# Fitting a minibinder to the surface of NudE

The surface covered in this study lies where a helix runs alongside several strands of NudE, an ADP compounds hydrolase from Deinococci. It is largely hydrophobic, with acidic side chains around the rim. A 65-residue minibinder lays its N-terminal loop and first helix across it.

Target sequence: MAVPLLGERLLFTRRSPHLPTHAGQVSFPGGVVEPGEGVVEAALREAMEEVGLGGLEPLGFLSPTLSPQGFLVQPVVVFRPDLPPLRPNPLEVAEVLLPPLAELLALTPWSEVRQGRRVWHFPWRGVDIWGVTGNILKEFLEVWRAAHRDSASGPL

Starting binder: LSVSPKELRKYLFFHRMMNQLRELGPGISEEEALRVVDEVFEGQPEMPETKEEHKELVKEMLKRQ

Folding the sequences together gives this model.
């Protein structure tokens, strides 16, 4: 799974209503890791296949988690300093969402417990970023805040 | 950018390290804590330049507890 940071925007996809599950659900680009494929390689392939996004530098990992179907998900933060032209795959992606980090950081998220697991909700512009995606987003924003706090201490 | 890719990379490692240390609970030894740093870097071998920096940070945190 790719967590794409493009400048200071994150990239999410809204699922195609053609897909059998969770029509209109917002997620990061991602799928099952293929045989003989590393988790970084899978994240880069998934971003290219779903939205035609390349030129990404892998920065590191967020916490591994389980999908609702019980598959292992390894989020990989991938970076590019600019927002290139995208090529969304209409069979998989109905819409690409590019929220600025400033807007995501300004949200007041809320949580609930589902099946013994806490899940976070980020209501952004009438869209709910929640569940596994919401939890990954929460963790990313925690890392970002920690890094930003140190950078704000001044250039020397 | 307000956060450089280098700084974000550093804090991605730090965050994973802190999550694993938290799972061990309070009162962990320095030796146990330093093993977690080694394990986090083993899982992400392409980011080795900050390993010693993270070990020093863990030691400082344990000293303040």
């Amino acid at each position: 799974m790719a967590v794409p940071l493009l400048g200071e925007r994150l990239l999410f996809t809204r699922r195609s209503p053609h897909l059998p599950t969770h029509a209109g659900q917002v997620s990061f680009p991602g799928g099952v890791v293929e045989p003989g494929e590393g988790v970084v390689e899978a994240a880069l392939r998934e971003a290219m296949e779903e939205v035609g996004l390349g030129g990404l530098e892998p920065l590191g990992f967020l916490s591994p988690t389980l999908s609702p179907q019980g598959f292992l998900v390894q989020p990989v933060v991938v970076f590019r300093p600019d927002l290139p032209p995208l090529r969304p795959n209409p069979l998989e992606v109905a819409e690409v969402l590019l929220p600025p980090l400033a807007e995501l950081l300004a949200l007041t998220p809320w949580s609930e417990v589902r099946q013994g697991r806490r899940v976070w909700h980020f209501p952004w512009r009438g869209v709910d970023i929640w569940g596994v995606t919401g939890n990954i987003l929460k963790e990313f924003l925690e890392v970002w805040r920690a890094a930003h706090r140190d950078s704000a201490s001044g250039p020397l | 950018l307000s956060v450089s890719p280098k700084e974000l990379r550093k804090y991605l490692f730090f965050h994973r390290m802190m999550n694993q240390l938290r799972e061990l609970g309070p009162g962990i030894s320095e030796e146990e804590a330093l093993r977690v740093v080694d394990e986090v870097f083993e899982g992400q071998p392409e980011m080795p330049e900050t390993k010693e920096e993270h070990k020093e940070l863990v030691k400082e945190m344990l000293k303040r507890q």

All structures and binding changes described here are computed predictions, not experimental observations. Every edit is to the binder, and each variant is made from and compared with the working design, the best one so far.

## The N-terminal loop and first helix

What follows from p.Leu8Ile and p.Arg9Ile? Binder Leu8 rests against target Leu59, Phe140 and Trp144. Binder Arg9 forms a salt bridge with target Glu57 and hydrogen bonds to the backbone of Pro58 and Leu59.

Prediction: The variant is a far poorer predicted binder, and it cannot be placed reliably on the target. Two adjacent beta-branched residues may strain the helix or fit the surface badly, though their effects cannot be separated.

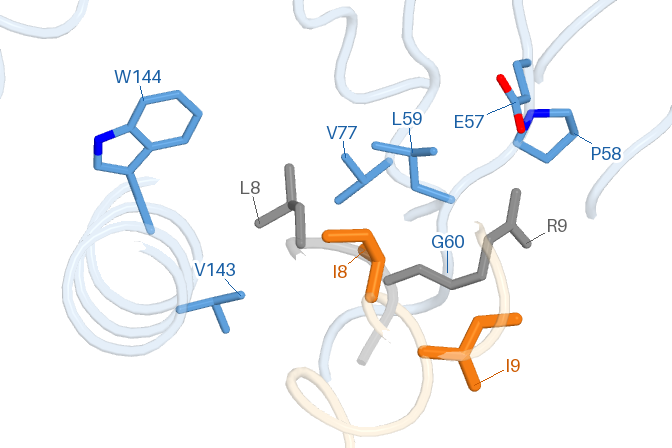
The edits p.Leu8Ile and p.Arg9Ile, with old side chains gray, new ones orange, and target residues including Glu57, Leu59 and Trp144 blue. These views use one predicted model apiece and draw its polar contacts as dashes; only those that persist from model to model count as bonds in the text.

How do p.Val3Ala, p.Leu8Phe and p.Arg16Glu fare? Binder Val3 touches target Trp144, Ala147 and His148, binder Leu8 sits in the hydrophobic patch, and binder Arg16 grazes target Phe61.

Prediction: The modelled interaction gets weaker, and the binder's position is uncertain. Alanine may leave a gap, while phenylalanine may crowd the space that leucine fills.

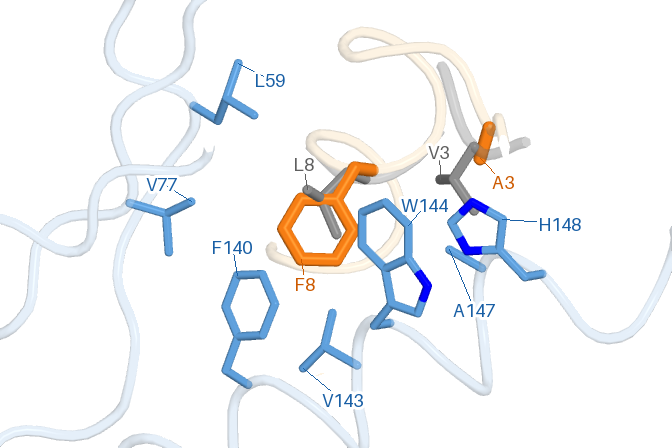
The edits p.Leu8Phe and p.Val3Ala beside target Leu59, Phe140, Trp144 and His148.

What about p.Leu1Ile, p.Leu8Lys and p.Asn19Asp? Binder Leu1 meets target Gly7, Glu8 and Phe79, binder Leu8 lies against target Trp144 and its neighbours, and binder Asn19 hydrogen bonds to target Ser63.

Prediction: This is a large predicted loss, with no dependable structure to inspect. Burying lysine's charge is a likely cost, and the results so far suggest that position 8 prefers leucine.

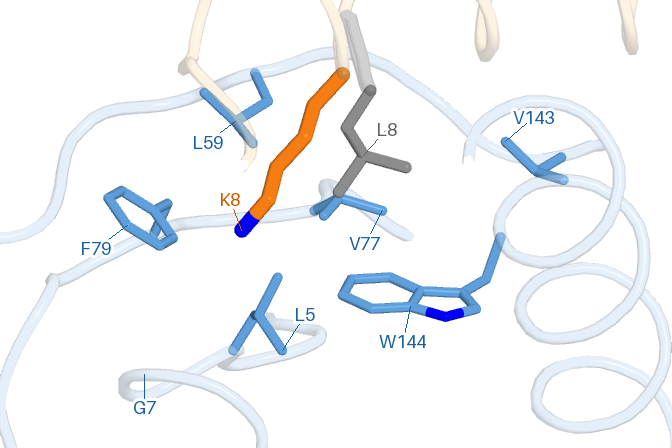
The edit p.Leu8Lys, laid onto the earlier design's pose, near target Leu59, Val77 and Trp144.

Where do p.Ser2Asn, p.Val3Trp and p.His15Arg lead? Binder Ser2 hydrogen bonds to target Glu8, and binder Val3 leans on the target helix. Binder His15 hydrogen bonds to target Glu139 and touches Val143.

Prediction: The variant is predicted to bind far worse, and its contacts are unresolved. All three side chains grow, so crowding is plausible.

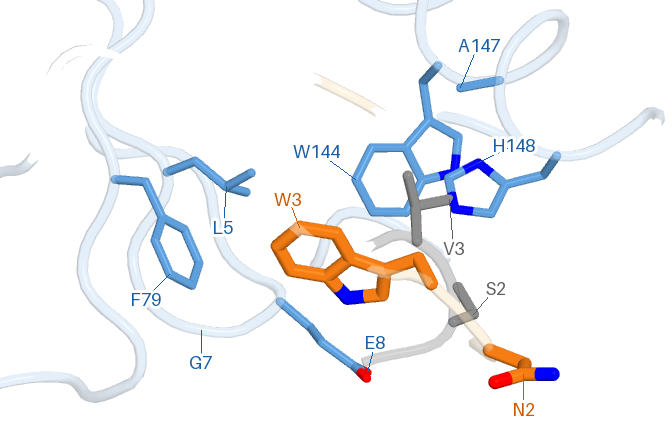
The edits p.Val3Trp and p.Ser2Asn near target Glu8, Trp144 and His148.

## The third helix and the flanks of the site

What happens with p.Phe13His, p.His54Phe and p.Leu57Ile? Binder Phe13 is in the first helix, His54 and Leu57 are in the third, and none keeps a stable contact with the target.

Prediction: The modelled interaction gets much stronger, and all three edits enter the working design. Binder His13 brushes target Leu59. At the target's C-terminal tail, Leu156 meets binder Ile57 and Pro155 lightly meets binder Phe54. Binder Tyr11 and Phe14 also reach the tail, while Tyr11 loses its hydrogen bond to target Asp150 and binder Leu1 leaves target Gly7 and Phe79. Extra hydrophobic contact may help, as may better packing within the binder, but no single edit can claim the gain.

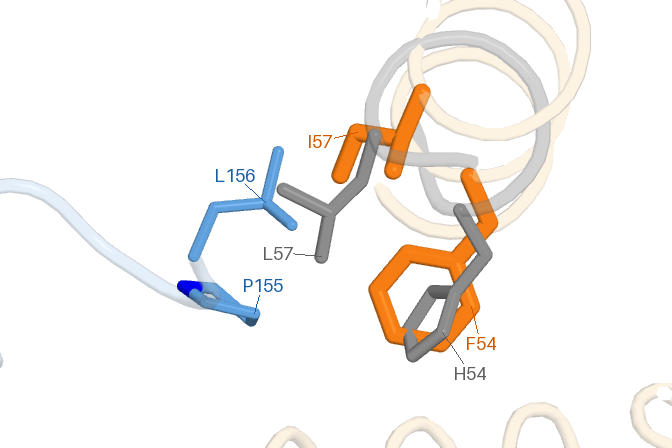
The edits p.Leu57Ile and p.His54Phe beside target Pro155 and Leu156.

How does the interface respond to p.Leu1Phe, p.Arg9Glu and p.Phe14Gly? Binder Leu1 now has no lasting partner, binder Arg9 pairs with target Glu57, and binder Phe14 touches target Pro155.

Prediction: A large predicted loss follows. Binder Phe1 gains packing and a backbone hydrogen bond at target His148, but binder Glu9 sits near the like charge of target Glu57, and binder Gly14 and Tyr11 lose their packing against the tail. Repulsion and glycine's tendency to loosen a helix are both plausible causes.

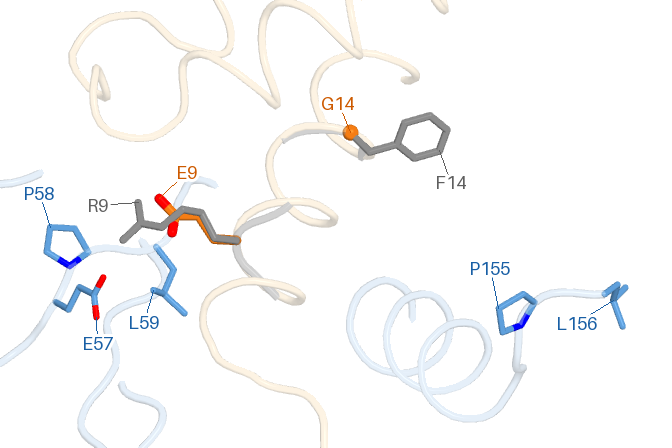
The edits p.Arg9Glu and p.Phe14Gly with target Glu57, Leu59 and Pro155.

What comes of p.Tyr11Leu, p.Phe54Ser and p.Ile57Arg? Binder Tyr11 touches target Ala146, Ala147, Gly154 and Pro155, hydrogen bonding to the Gly154 backbone. Binder Phe54 and Ile57 meet the tail.

Prediction: The result is a much poorer predicted binder. Binder Leu11 keeps only target Ala147, binder Ser54 and Arg57 find no partner, and binder Val3 and Leu8 lose some packing. Putting polar residues in place of the third helix's hydrophobic pair may undo the earlier gain.

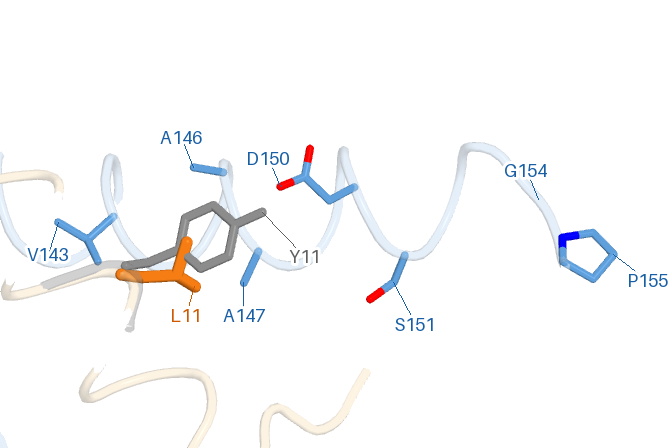
The edit p.Tyr11Leu near target Ala146, Ala147 and Pro155.

What do p.Leu1Lys, p.Val3Met and p.Arg16Tyr do? Binder Leu1 is unengaged, binder Val3 lies against target Trp144, Ala147 and His148, and binder Arg16 rests on target Phe61.

Prediction: The variant is predicted to bind worse. Binder Met3 and Tyr16 keep the old partners, and Lys1 skims target His148. Binder Leu8 slips from target Phe140, but the contacts otherwise explain little.

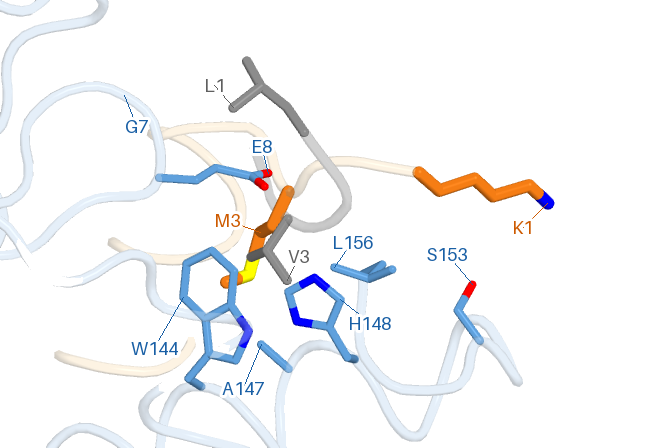
The edits p.Val3Met and p.Leu1Lys beside target Trp144, Ala147 and His148.

And p.Val3Ala with p.Phe14Arg? Binder Val3 sits on the target helix, and binder Phe14 on target Pro155.

Prediction: The modelled interaction gets weaker. Binder Ala3 only grazes target Trp144 and His148, and neither Arg14 nor Tyr11 of the binder packs against the tail. Since both smaller and larger replacements accompany losses, valine's size may suit position 3.

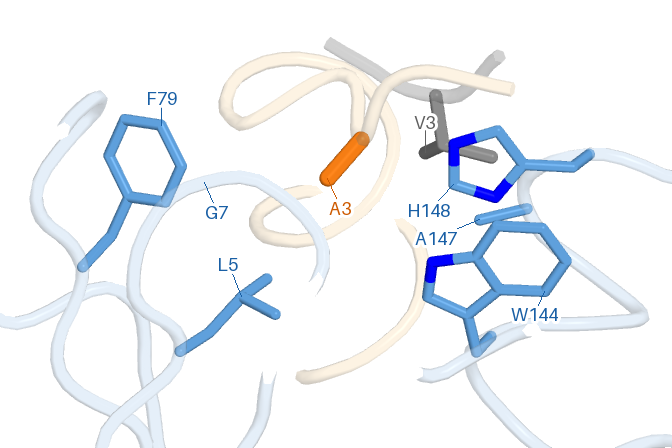
The edit p.Val3Ala facing target Trp144, Ala147 and His148.

## The middle of the first helix

What is the effect of p.Tyr11Arg, p.Leu12Phe and p.His15Gln? Binder Leu12 nestles among target Leu59, Gly60, Leu62, Val77 and Val143. Binder Tyr11 spans the target's helix and tail, and binder His15 hydrogen bonds to target Glu139.

Prediction: The predicted loss is large, and no trustworthy arrangement emerges. A rigid ring may be too bulky for the hollow around position 12, although the other edits could contribute.

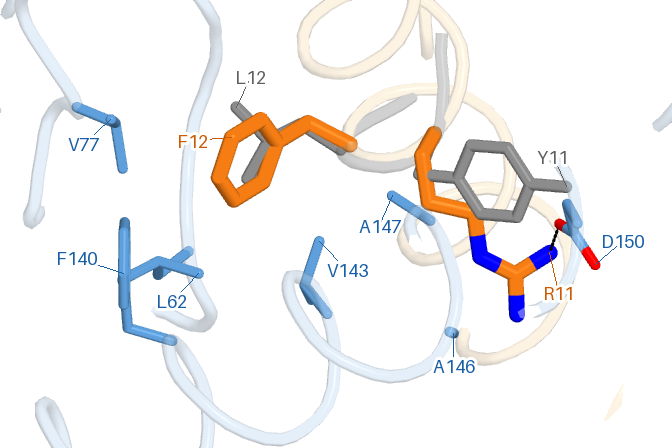
The edits p.Leu12Phe and p.Tyr11Arg with target Leu62, Val77, Val143 and Asp150.

How about p.Ser2Thr, p.Leu12Pro and p.Arg16Phe? Binder Ser2 brushes target Glu8 and Trp144, binder Leu12 fills the hollow, and binder Arg16 meets target Phe61.

Prediction: This variant is predicted to bind much worse, with its placement left in doubt. Proline is the natural suspect, because it lacks the backbone hydrogen bond donor that the middle of a helix needs.

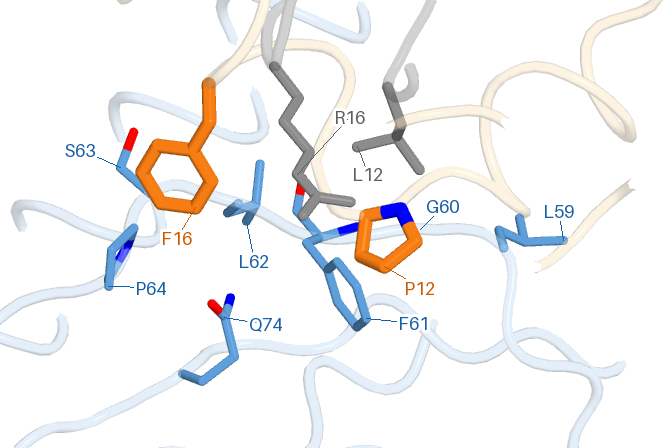
The edits p.Leu12Pro and p.Arg16Phe, laid onto the earlier design's pose, near target Leu59, Phe61 and Leu62.

What do p.Pro5Leu, p.Tyr11Ile and p.Ile57Tyr bring? Binder Pro5 touches target Leu59 and Phe79, binder Tyr11 reaches the tail, and binder Ile57 meets target Leu156.

Prediction: They make a poorer predicted binder. Binder Leu5 and Tyr57 retain the old partners, while Ile11 touches target Val143, Ala147 and Pro155. The binder's first two residues gain contacts, but its Leu8 leaves target Phe140 and its Arg9 loses a hydrogen bond to target Pro58. A shift in the helix's seating may be responsible.

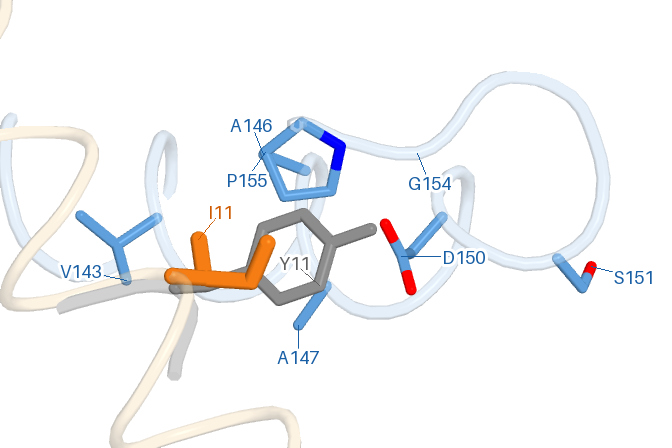
The edit p.Tyr11Ile beside target Val143, Ala147 and Pro155.

Where do p.Phe14Leu and p.Glu52Lys leave the design? Binder Phe14 lies on target Pro155, while binder Glu52, in the third helix, has no regular target partner.

Prediction: Predicted binding is about the same, and the working design stays. Neither new residue engages the target. Binder Tyr11 trades its tail packing for a hydrogen bond to target Asp150, and binder Glu7 gains one to target Ser151. The first helix's contacts with the tail therefore seem replaceable.

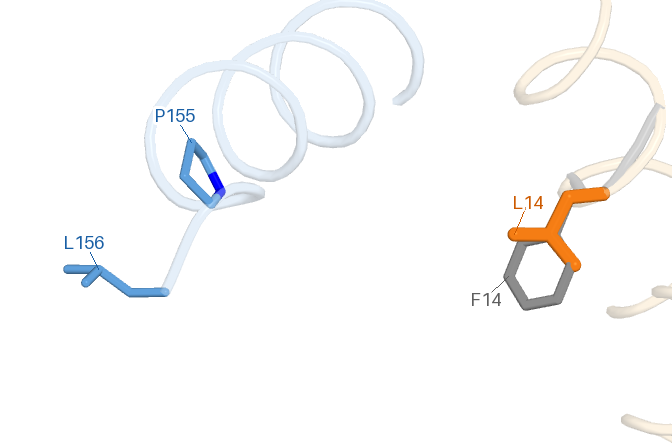
The edit p.Phe14Leu near target Pro155 and Leu156.

What results from p.Lys10Phe, p.Tyr11Ile and p.Leu12Thr? Binder Lys10 and Tyr11 both touch target Pro155, and binder Leu12 occupies the hollow.

Prediction: The modelled interaction gets far weaker. Binder Phe10 has no stable partner, Ile11 lies along the target helix, and Thr12 reaches only target Gly60. Hydrogen bonds to target Pro58 and Ser63 also disappear. Small, polar threonine probably leaves the hydrophobic hollow underfilled.

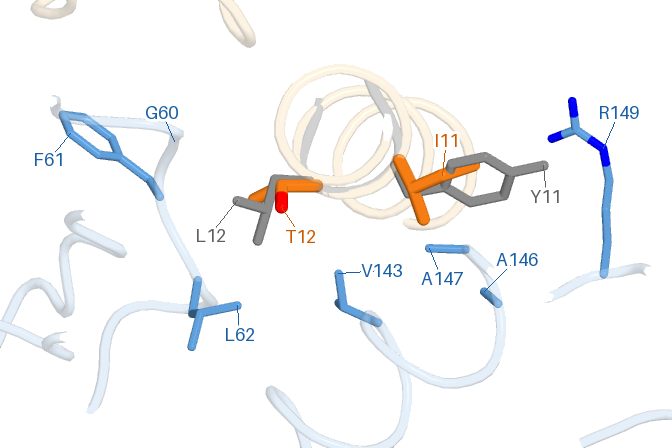
The edits p.Tyr11Ile and p.Leu12Thr with target Gly60, Leu62 and Val143.

## The polar rim

What happens with p.Arg9Gln and p.Tyr11Glu? Binder Arg9 has its salt bridge to target Glu57 and a hydrogen bond to the Pro58 backbone. Binder Tyr11 touches target Ala146, Ala147 and the tail.

Prediction: The variant is a better predicted binder and becomes the working design. Binder Gln9 keeps only the packing against target Leu59. Binder Glu11 lies on target Val143, Ala146 and Ala147, near the like charge of Asp150, and binder Phe14 leaves the tail. These contacts do not explain the gain, though they suggest that the salt bridge and the tyrosine ring are dispensable.

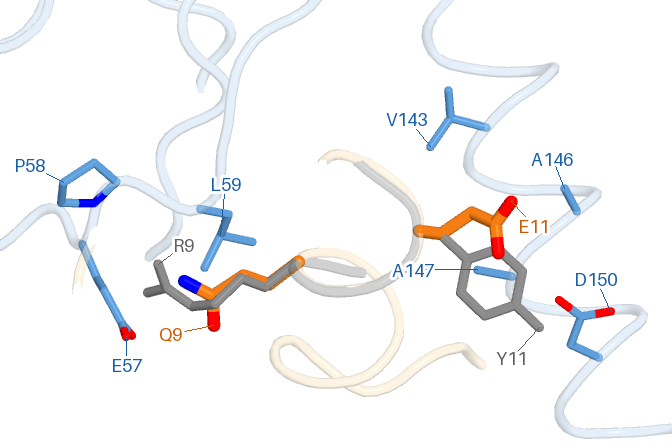
The edits p.Tyr11Glu and p.Arg9Gln with target Glu57, Leu59, Val143 and Asp150.

How do p.Glu11Ala, p.Asn19Glu and p.Gln44Met compare? Binder Glu11 rests on the target helix, binder Asn19 skims target Ser63 and Glu139, and binder Gln44, in a loop, touches target Phe61.

Prediction: The modelled interaction is essentially unchanged, and the edits are not kept. Binder Met44 spreads across target Pro58 through Phe61, binder Ala11 keeps only target Ala147, and binder Glu19 grazes target Ser63. The binder's first two residues lose hydrogen bonds, so gains and losses may cancel.

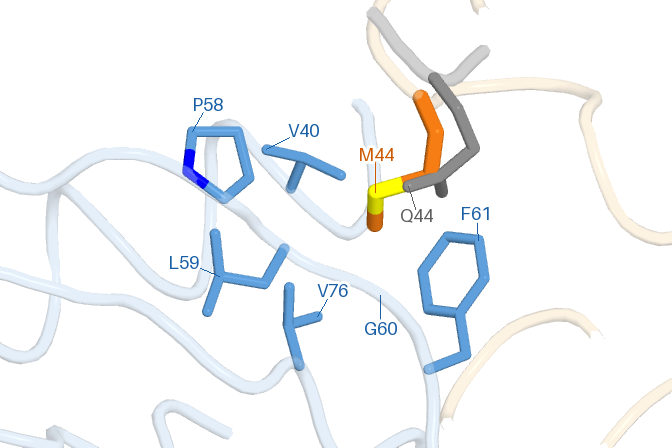
The edit p.Gln44Met beside target Pro58, Leu59, Gly60 and Phe61.

What about p.Leu1Met and p.Glu11Gln? Binder Leu1 now makes a backbone hydrogen bond to target His148, and binder Glu11 sits near target Asp150.

Prediction: Predicted binding holds about level, and the working design stays. Binder Met1 only brushes target His148, while binder Gln11 keeps glutamate's packing without its charge. A negative charge at position 11 thus seems unnecessary, although the two edits could offset each other.

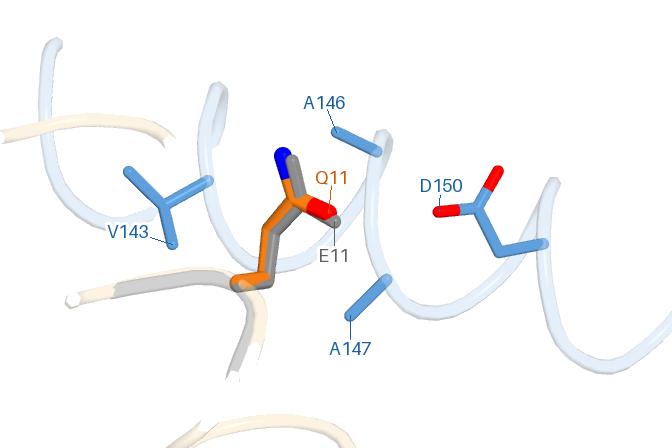
The edit p.Glu11Gln near target Val143, Ala146, Ala147 and Asp150.

## The whole interface

The best design carries p.Arg9Gln, p.Tyr11Glu, p.Phe13His, p.His54Phe and p.Leu57Ile. It is predicted to bind far better than the starting binder, and its interface is modelled with confidence.

Final binder: LSVSPKELQKELHFHRMMNQLRELGPGISEEEALRVVDEVFEGQPEMPETKEEFKEIVKEMLKRQ

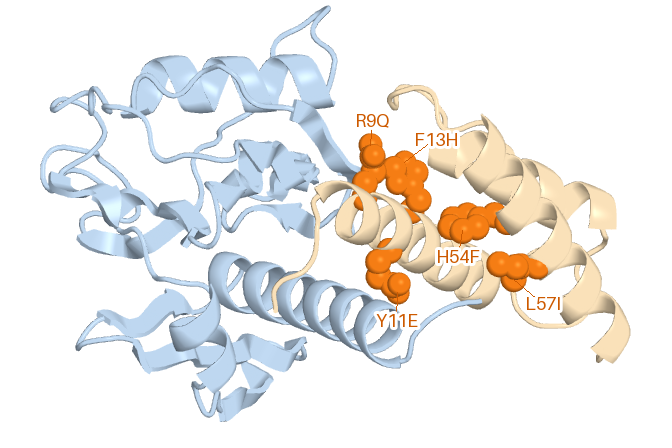
The final complex, with the target pale blue, the binder pale orange and the side chains that differ from the start as orange spheres.

What does this target want from a binder? The predictions favor an intact first helix with closely fitted aliphatic side chains: Leu8 against target Leu59, Phe140 and Trp144, and Leu12 in the hollow beside target Val77 and Val143. They also favor keeping binder Val3 against target Trp144 and binder His15 within hydrogen bonding reach of target Glu139. Every variant that alters one of these four is a predicted loss, though always alongside other edits.

Around that core, the predictions favor hydrophobic Phe54 and Ile57 in the binder together with His13, and Gln9 together with Glu11. Binder position 11 appears tolerant, accepting glutamine or alanine in the combinations tried. The changes to avoid, on these predictions, are charge or altered shape at position 8, a different size at 3 or 12, proline or glycine in the middle of the first helix, an acid at 9 facing target Glu57, and the polar pair of serine and arginine at 54 and 57.